A binding site made mostly of beta strands poses an awkward chemical problem. Greasy side chains lie right beside charged and polar ones, so a binder has to cover the former without burying the latter unpartnered. The site here is of this kind, and belongs to a Bet v I/major latex protein domain-containing protein from Citrus.

Target sequence, which may be one domain of the protein: MKNMKGQVVLNLPAEKAWEMYRNNEIISKINPEMLAHAEYIQGDGSPGSLRLFKLGPAVHSYVKESIEKIEGVETGRSVTYLVVDGELKGIYDPYRVTISFTPVEGKQDEMCIAEWAAEFEPLTTSTPAPEKARDAALGFLKCFDKFQLSY

The starting design is a minibinder of 90 residues: MSAAFERLREELLRLRNREVDMQAVYREYPDGSALIIVLFEAGDTSMFFRLSYGDEDFEDFEDFLEAAAERVEERYEIFLARLRRRRRRR

The predicted pose of the binder on its target:
């Protein structure tokens, strides 16, 4: 079992980033060129739920959709999921990701650290580590900085 | 409710064993379309399939349910073959 991690600083509070990530109506509006649709096709986001992402045109040469089984949730902090269908399932099996948002001490009203952490097994020995998936995920998370929540 | 849906349920029950977990989900959408999803899991190995009603693939709901029942068994056998290959290569 192999591992890869990456992180990016977001200029918003961890709890707001968490809400944006976990809410299907919000996450699908942040950058539709990267992620166009989000839906729980089973469950409500708790462990055992299935979440469908339909990706946007900017990433279609790599991934068009992904179905994630939610394995664990630390509310306000992290979610762990297993990819069970989609293009990445045909490259890495298993492919398990934890997305987390950590407040920055002393600046918890202004910023957080978003982390992407993957556990994976490439299907072939020539399959590279999932750097493209990492870069896409972190790039999308960074888009949270420019999105203004409408309440 | 239909005989074909009962066949899908019976197929899932027949395929159960202590080594393989199975989940089957049926969803209907407001536009009249429907979705069947089956997920097979054993340890870190999984297999997912999806069958949709209300697009080009199916025009008859009963045909959709019968196709789903048939594909569950087909996909389960593929999953078992994948498990056997992984055990031999560990």
């Amino acid at each position: 079992m192999k591992n890869m991690k990456g992180q990016v600083v977001l200029n918003l509070p961890a709890e707001k980033a968490w809400e944006m990530y976990r809410n299907n109506e919000i996450i699908s509006k942040i950058n539709p060129e990267m992620l166009a649709h989000a839906e729980y096709i089973q469950g409500d986001g708790s462990p055992g739920s299935l979440r469908l992402f339909k990706l946007g045109p900017a990433v279609h040469s790599y991934v068009k959709e992904s179905i994630e089984k939610i394995e664990g949730v630390e509310t306000g902090r992290s979610v762990t999921y297993l990819v069970v269908d989609g293009e990445l399932k045909g490259i890495y099996d298993p492919y398990r990701v934890t997305i987390s948002f950590t407040p920055v001490e002393g600046k918890q009203d202004e910023m957080c650290i978003a982390e992407w952490a993957a556990e994976f097994e490439p299907l072939t020995t020539s399959t590279p580590a999932p750097e493209k998936a990492r870069d896409a995920a972190l790039g999308f998370l960074k888009c949270f900085d420019k999105f203004q929540l409408s309440y | 409710m239909s005989a074909a849906f009962e066949r899908l349920r019976e197929e899932l029950l027949r395929l159960r064993n202590r080594e393989v977990d199975m989940q089957a989900v049926y969803r209907e959408y407001p536009d009249g379309s429907a979705l069947i999803i089956v997920l097979f899991e054993a340890g870190d190995t999984s297999m997912f399939f999806r069958l949709s009603y209300g697009d080009e693939d199916f025009e008859d709901f009963e045909d959709f349910l019968e196709a789903a029942a048939e594909r569950v068994e087909e996909r389960y056998e593929i999953f078992l073959a994948r498990l056997r290959r992984r055990r031999r290569r560990r």

All the structures and binding effects described here come from computation, and none has been measured. Each variant makes one swap in the current lead, the best design so far, and is compared with it. The starting design is the first lead, although the prediction cannot place it on the target with confidence.

## Variant 1: R27K

R27K, in the binder's first strand, ranks higher than the starting design. A defined complex now appears, in which the new lysine forms a salt bridge with target E39. Arginine is also positive, so charge alone cannot account for the gain. Lysine's smaller tip may fit more easily, but there is no reliable earlier pose to compare. The swap is carried forward.

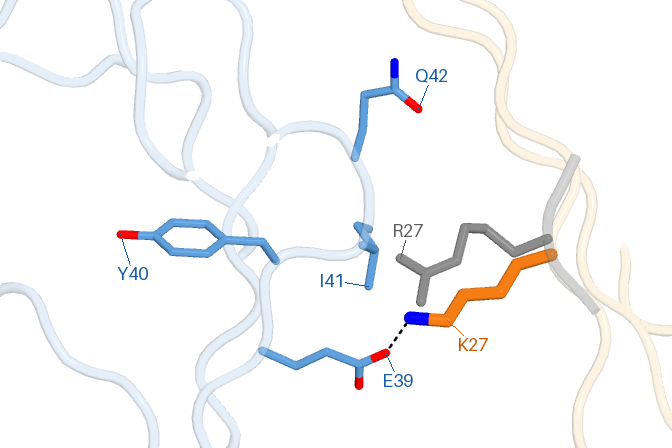
Binder swap R27K beside target E39, Y40, I41 and Q42, with the old side chain in gray, the new one in orange and target residues in blue. The close-ups each come from a single predicted structure, whose polar contacts are dashed; the text follows the consensus of the predictions, so the two can differ.

## Variant 2: R50N

With R50N, in the third strand, predicted binding is much weaker. In the current lead, binder R50 makes salt bridges with target E65 and D85. Asparagine is polar, but it is short and neutral, a poor substitute for a long cation reaching between acids. Losing that pairing is probably why the variant has no dependable position on the target. R50 stays.

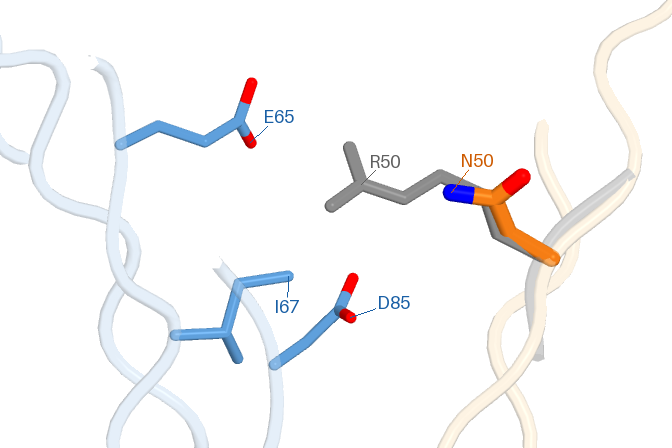
R50N overlaid on the lead's pose, with target E65, I67 and D85.

## Variant 3: R82L

R82L, in the second helix, is predicted to be very harmful. Binder R82 has no consistent contact with the target, yet with leucine here the complex can no longer be placed reliably. The contacts do not explain this result. An effect on the binder's own fold or surface is possible, and the swap is dropped.

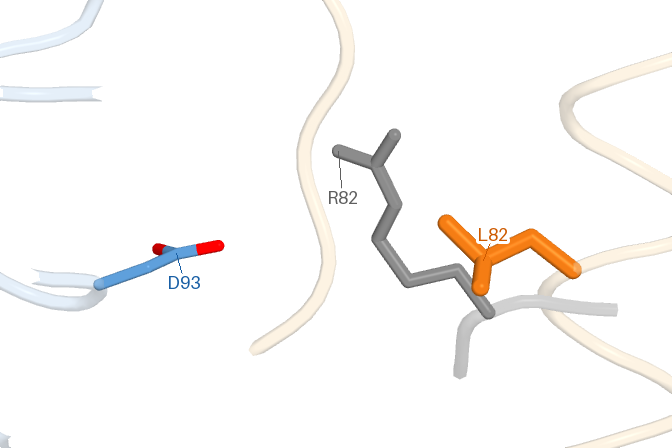
R82L in the binder, shown with target D93.

## Variant 4: L39V

The modelled interface deteriorates sharply with L39V, in the second strand. Binder L39 rests against target V84, and the valine variant has no well-defined binding position. Valine generally suits strands, but it is one carbon shorter and branches right beside the backbone. It may simply fail to reach V84. The lead keeps its leucine.

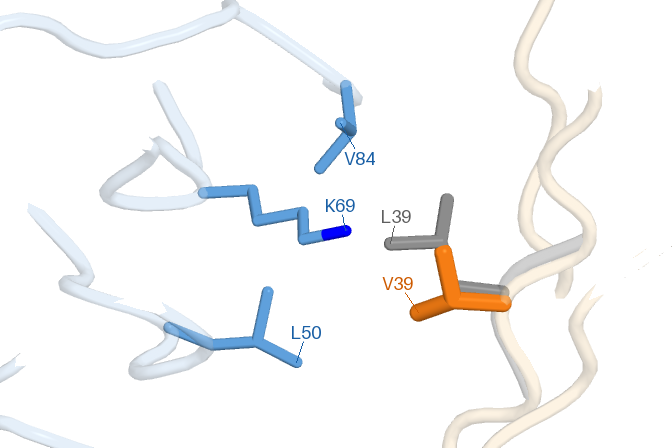
L39V superimposed on the lead's pose, near target L50, K69 and V84.

## Variant 5: K27Y

K27Y is expected to be a much weaker binder. The swap removes the charge that pairs binder K27 with target E39, and the predicted docking becomes uncertain. Tyrosine can donate a hydrogen bond, but its rigid ring cannot form a salt bridge. Together with the starting arginine, this suggests that the position needs both a positive charge and a slim tip. K27 is retained.

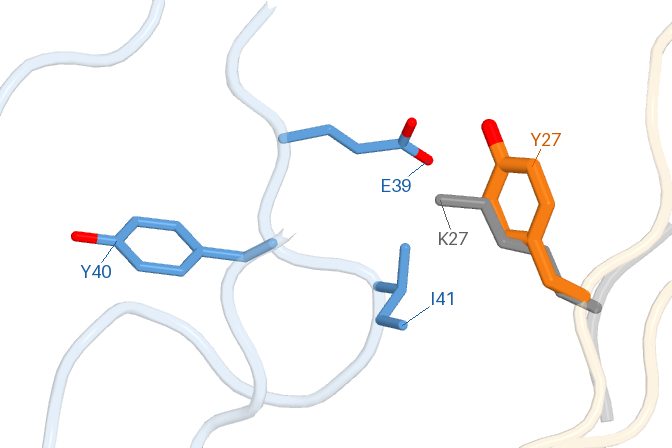
K27Y laid onto the lead's pose, with target E39, Y40 and I41.

## Variant 6: I37V

I37V, in the second strand, ranks higher. Both the old isoleucine and the new valine lie against target I41, so the contacts alone do not show why. Valine keeps the branched, hydrophobic character while shedding one carbon, which may let the surfaces settle together more comfortably. This variant becomes the current lead.

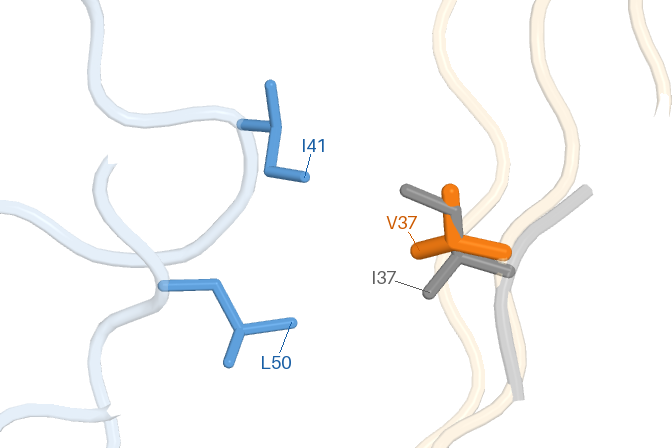
I37V in the binder, next to target I41 and L50.

## Variant 7: F48K

For F48K, in the third strand, predicted binding is far weaker. Binder F48 covers target I67, V84 and D85, whereas the lysine variant finds no convincing pose. A lysine might seem a natural partner for D85, but the other neighbors are hydrocarbon. Placing a charge against them probably costs more than any pairing could repay. The swap is discarded.

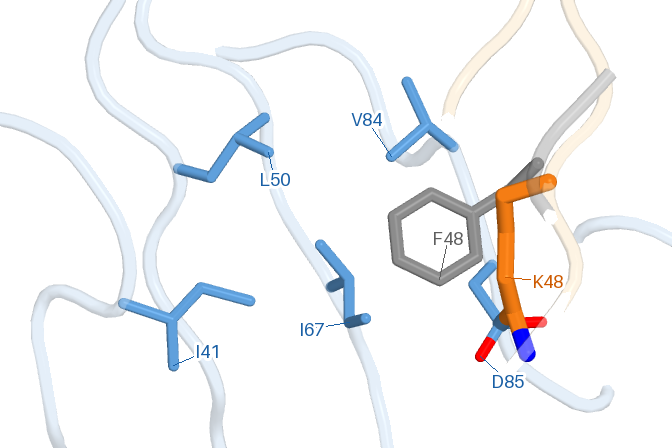
F48K with target I41, L50, I67, V84 and D85.

## Variant 8: F48L

With F48L, the modelled interface improves greatly. Leucine touches target I67, V84 and D85 just as phenylalanine does, and the new contacts appear elsewhere. Binder Q23 and the backbone of binder A24 now hydrogen bond to target Q42, while binder L35 meets target I41.

A plausible reading is that leucine keeps the nonpolar cover that lysine lacks, while its smaller bulk lets the whole sheet seat better. A swap can thus matter mainly through what it allows other residues to do. F48L joins R27K and I37V in the current lead.

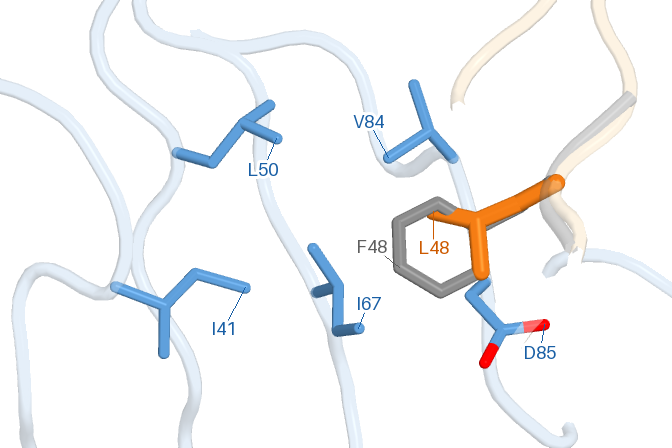
F48L among target I41, L50, I67, V84 and D85.

## Variant 9: V25I

V25I, in the first strand, ranks lower. Binder V25 sits against target I41 and Q42, and isoleucine keeps only the Q42 contact. Nearby, binder Q23 loses its hydrogen bonds to target Q42 and the backbone of target G48, and binder A24 loses its backbone bond to Q42. Hydrogen bonds depend on precise distances, so even one extra carbon may shift the strand enough to break them. V25 stays.

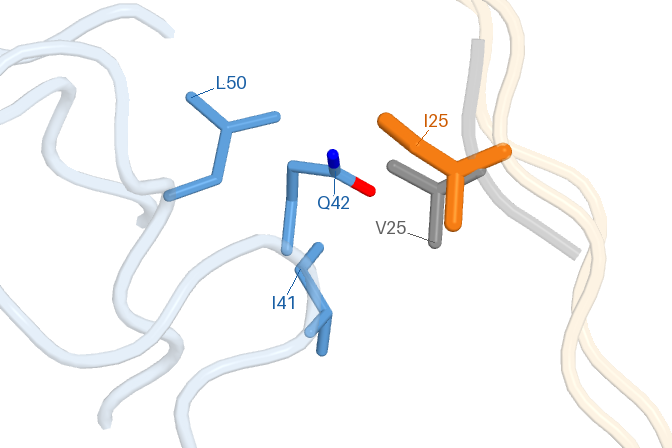
V25I beside target I41, Q42 and L50.

## Variant 10: R50Y

The modelled interface deteriorates badly with R50Y. In the current lead, binder R50 lies along target I67 as well as pairing with E65 and D85. Tyrosine has size and a polar tip, but no charge to offer these acids, and the variant cannot be docked with any certainty. Bulk and hydrogen bonding apparently do not replace the salt bridges, and the lead is unchanged.

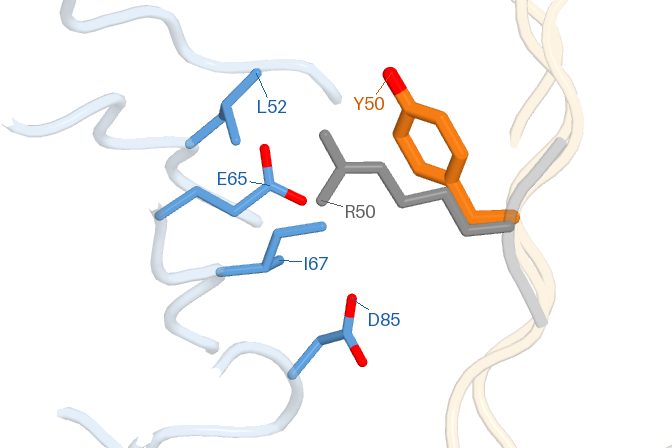
R50Y with target L52, E65, I67 and D85.

## Variant 11: V25A

V25A is predicted to be harmless, ranking about level with the current lead. Alanine keeps the contact with target Q42 and gives up the one with I41. Binder E41 also comes close to target E71, a like charge, without an evident net penalty. Since alanine and isoleucine both lose I41, the broken hydrogen bonds are the likelier reason for isoleucine's lower rank. With nothing gained, valine remains.

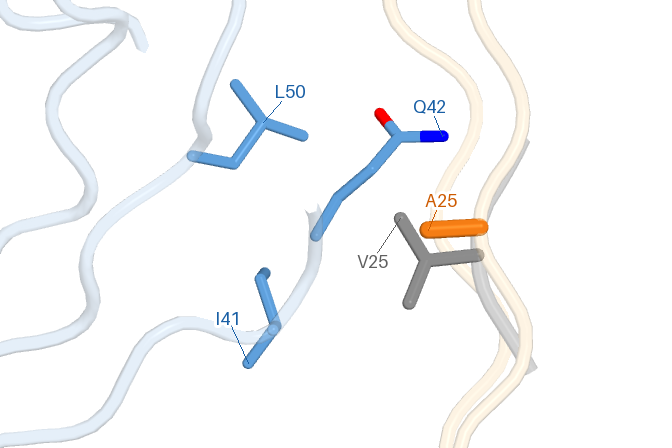
V25A near target I41, Q42 and L50.

## Variant 12: R50I

R50I is expected to be a far weaker binder. Isoleucine could in principle cover target I67, as the arginine's stem does, but it leaves E65 and D85 without their partner. Once again no trustworthy pose emerges. Small polar, aromatic and aliphatic replacements have all fared alike, which points to the reach and charge of binder R50 as what counts. Arginine is kept.

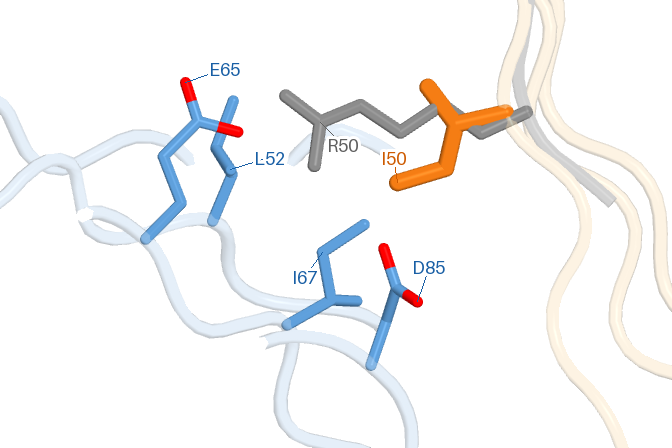
R50I placed on the lead's pose, with target L52, E65, I67 and D85.

## Variant 13: Q23R

With Q23R, in the first strand, predicted binding is weaker. Binder Q23 hydrogen bonds to target Q42, K69 and the G48 backbone. Arginine keeps Q42 and G48 but loses K69, and the backbone bond from binder A24 to Q42 disappears too. Glutamine's amide both donates and accepts hydrogen bonds, whereas arginine's side chain only donates and shares lysine's charge. That mismatch with K69 likely contributes, and Q23 stays.

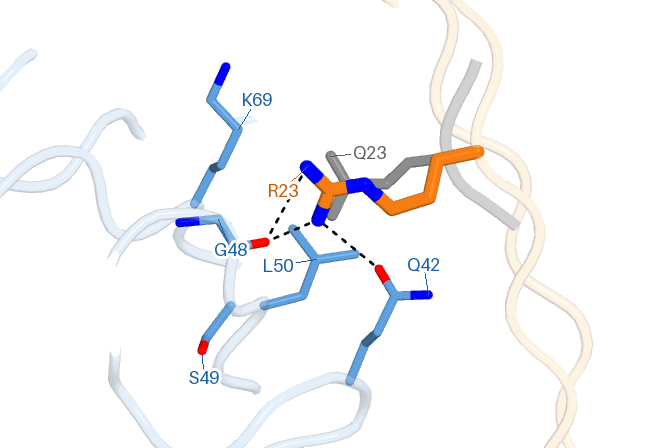
Q23R with target Q42, G48, S49, L50 and K69.

## Variant 14: V25Y

V25Y is predicted to be harmful. The ring keeps target Q42 and reaches target L50 while leaving I41. As with isoleucine, binder Q23 loses its hydrogen bonds to target Q42 and G48, and binder A24 loses its bond to Q42. Both larger residues disturb the same network while alanine spares it, suggesting a size limit near valine. The swap is not adopted.

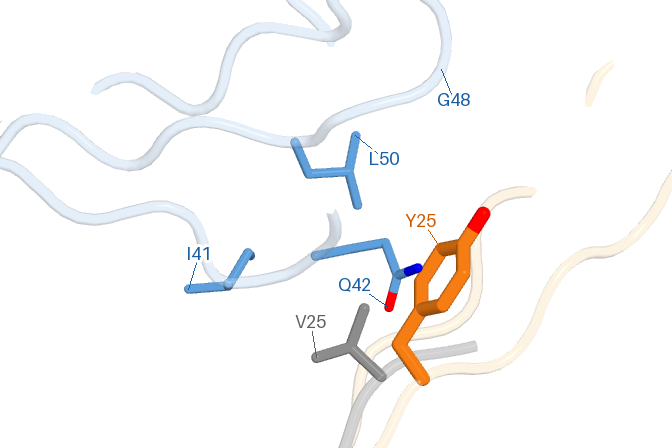
V25Y alongside target I41, Q42, G48 and L50.

## Variant 15: V37A

V37A leaves predicted binding essentially unchanged. In the current lead, binder V37 only grazes target I41 and L50, and alanine makes no lasting contact. Binder L48 also loses touch with target I67 and V84, and the contacts do not explain why that carries no clear cost. Position 37 seems to need little bulk, consistent with the earlier gain from trimming isoleucine. The lead keeps V37.

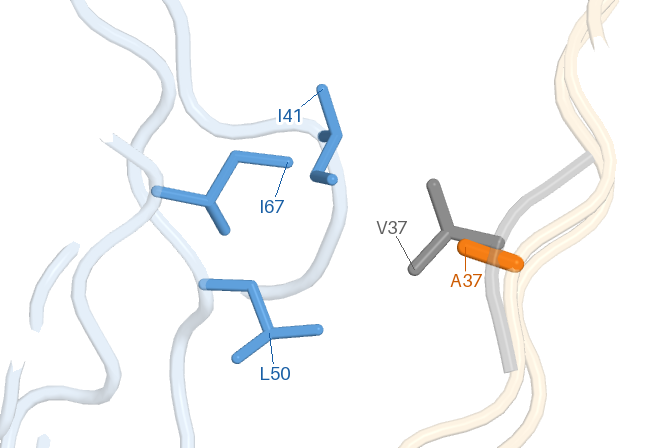
V37A with target I41, L50 and I67.

## Variant 16: A24S

A24S, in the first strand, ranks about the same as the current lead. This binder residue hydrogen bonds to target Q42 through its backbone, which serine does just as alanine does. The added hydroxyl finds no target partner, so it presumably has little to contribute. A24 is left in place.

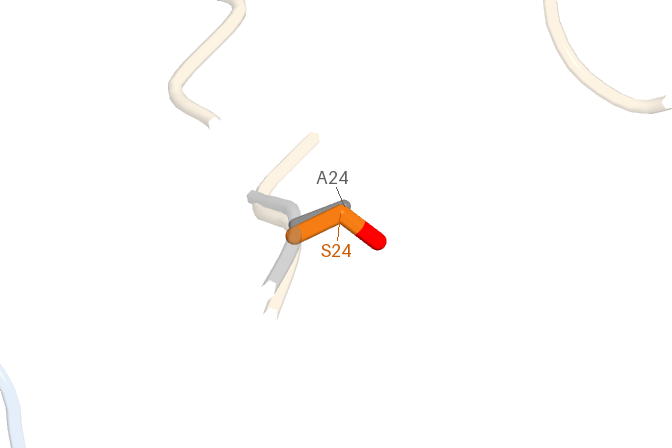
A24S in the binder, with no target residue close enough to be drawn.

## Variant 17: S46W

The modelled interface deteriorates with S46W, in the third strand. Binder S46 hydrogen bonds to target K89 through both its side chain and its backbone. Tryptophan trades these bonds for packing against target L82, V84, K89 and P94. Farther off, binder Q23 and A24 lose their bonds to target Q42. The large ring may tilt the binder, gaining local contact at the expense of polar pairing across the site. Serine is retained.

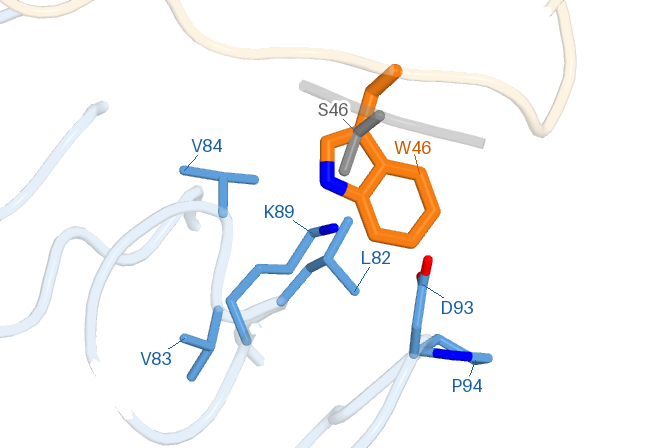
S46W among target L82, V83, V84, K89, D93 and P94.

## Variant 18: R82D

R82D is predicted to be harmless, with no clear gain. In the current lead, binder R82 just brushes target D93, and aspartate has no regular contact. Reversing the charge makes little difference, so the poor result with leucine is unlikely to reflect a lost charge pair. This helix position may just prefer a polar residue, though leucine was tried in an earlier lead. R82 stays.

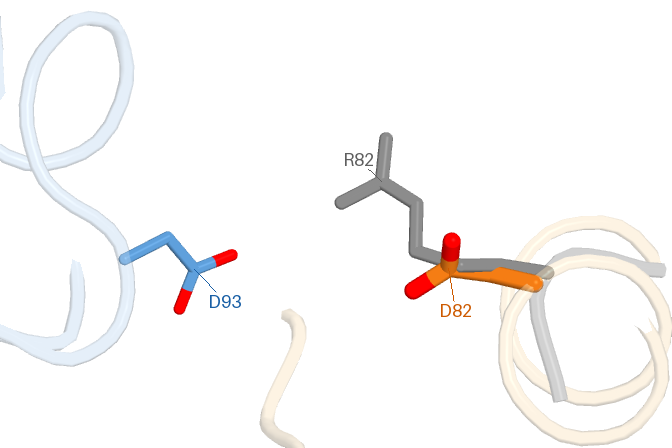
R82D in the binder, shown with target D93.

## What the target wants

The best design overall is variant 8, which carries R27K/I37V/F48L. It ranks far higher than the starting design, and its interface is predicted with confidence.

Final sequence: MSAAFERLREELLRLRNREVDMQAVYKEYPDGSALIVVLFEAGDTSMLFRLSYGDEDFEDFEDFLEAAAERVEERYEIFLARLRRRRRRR

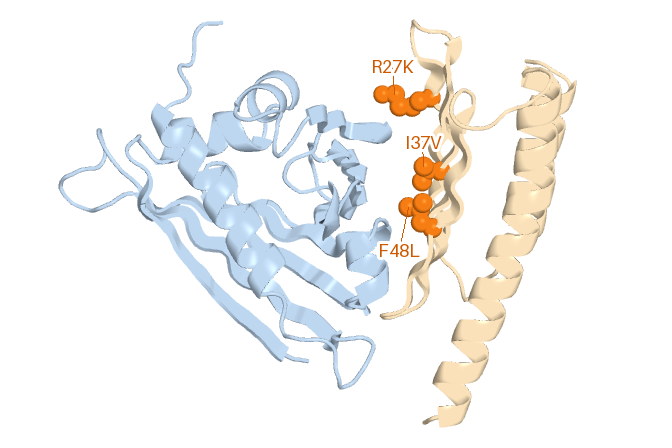
The whole final complex, with the target in pale blue, the binder in pale orange and the side chains that differ from the start as orange spheres.

The predictions favor a binder sheet that meets the target's acids with specific positive residues: lysine at binder position 27 for target E39, and arginine at binder position 50 for target E65 and D85. Every neutral replacement tried at these positions ranks far lower. Binder Y29 also hydrogen bonds to target E39, and binder E41 forms a salt bridge with target K69, though neither was varied.

For the hydrophobic patch, the predictions favor aliphatic side chains of moderate size. Leucine suits binder position 48, over target I67 and V84, and binder position 39, against V84. Binder L35, also never varied, helps cover target I41, while valine or alanine serves at binder positions 25 and 37.

The polar contacts appear to need precise placement. Glutamine is preferred at binder position 23, facing target Q42, G48 and K69, with the backbone of binder residue 24 also bonded to Q42. Serine is preferred at binder position 46, facing target K89. The changes to avoid, by these predictions, are extra bulk at binder positions 25, 37 and 46, arginine at 23, lysine or phenylalanine at 48, a shorter side chain at 39 and, for less clear reasons, leucine at 82.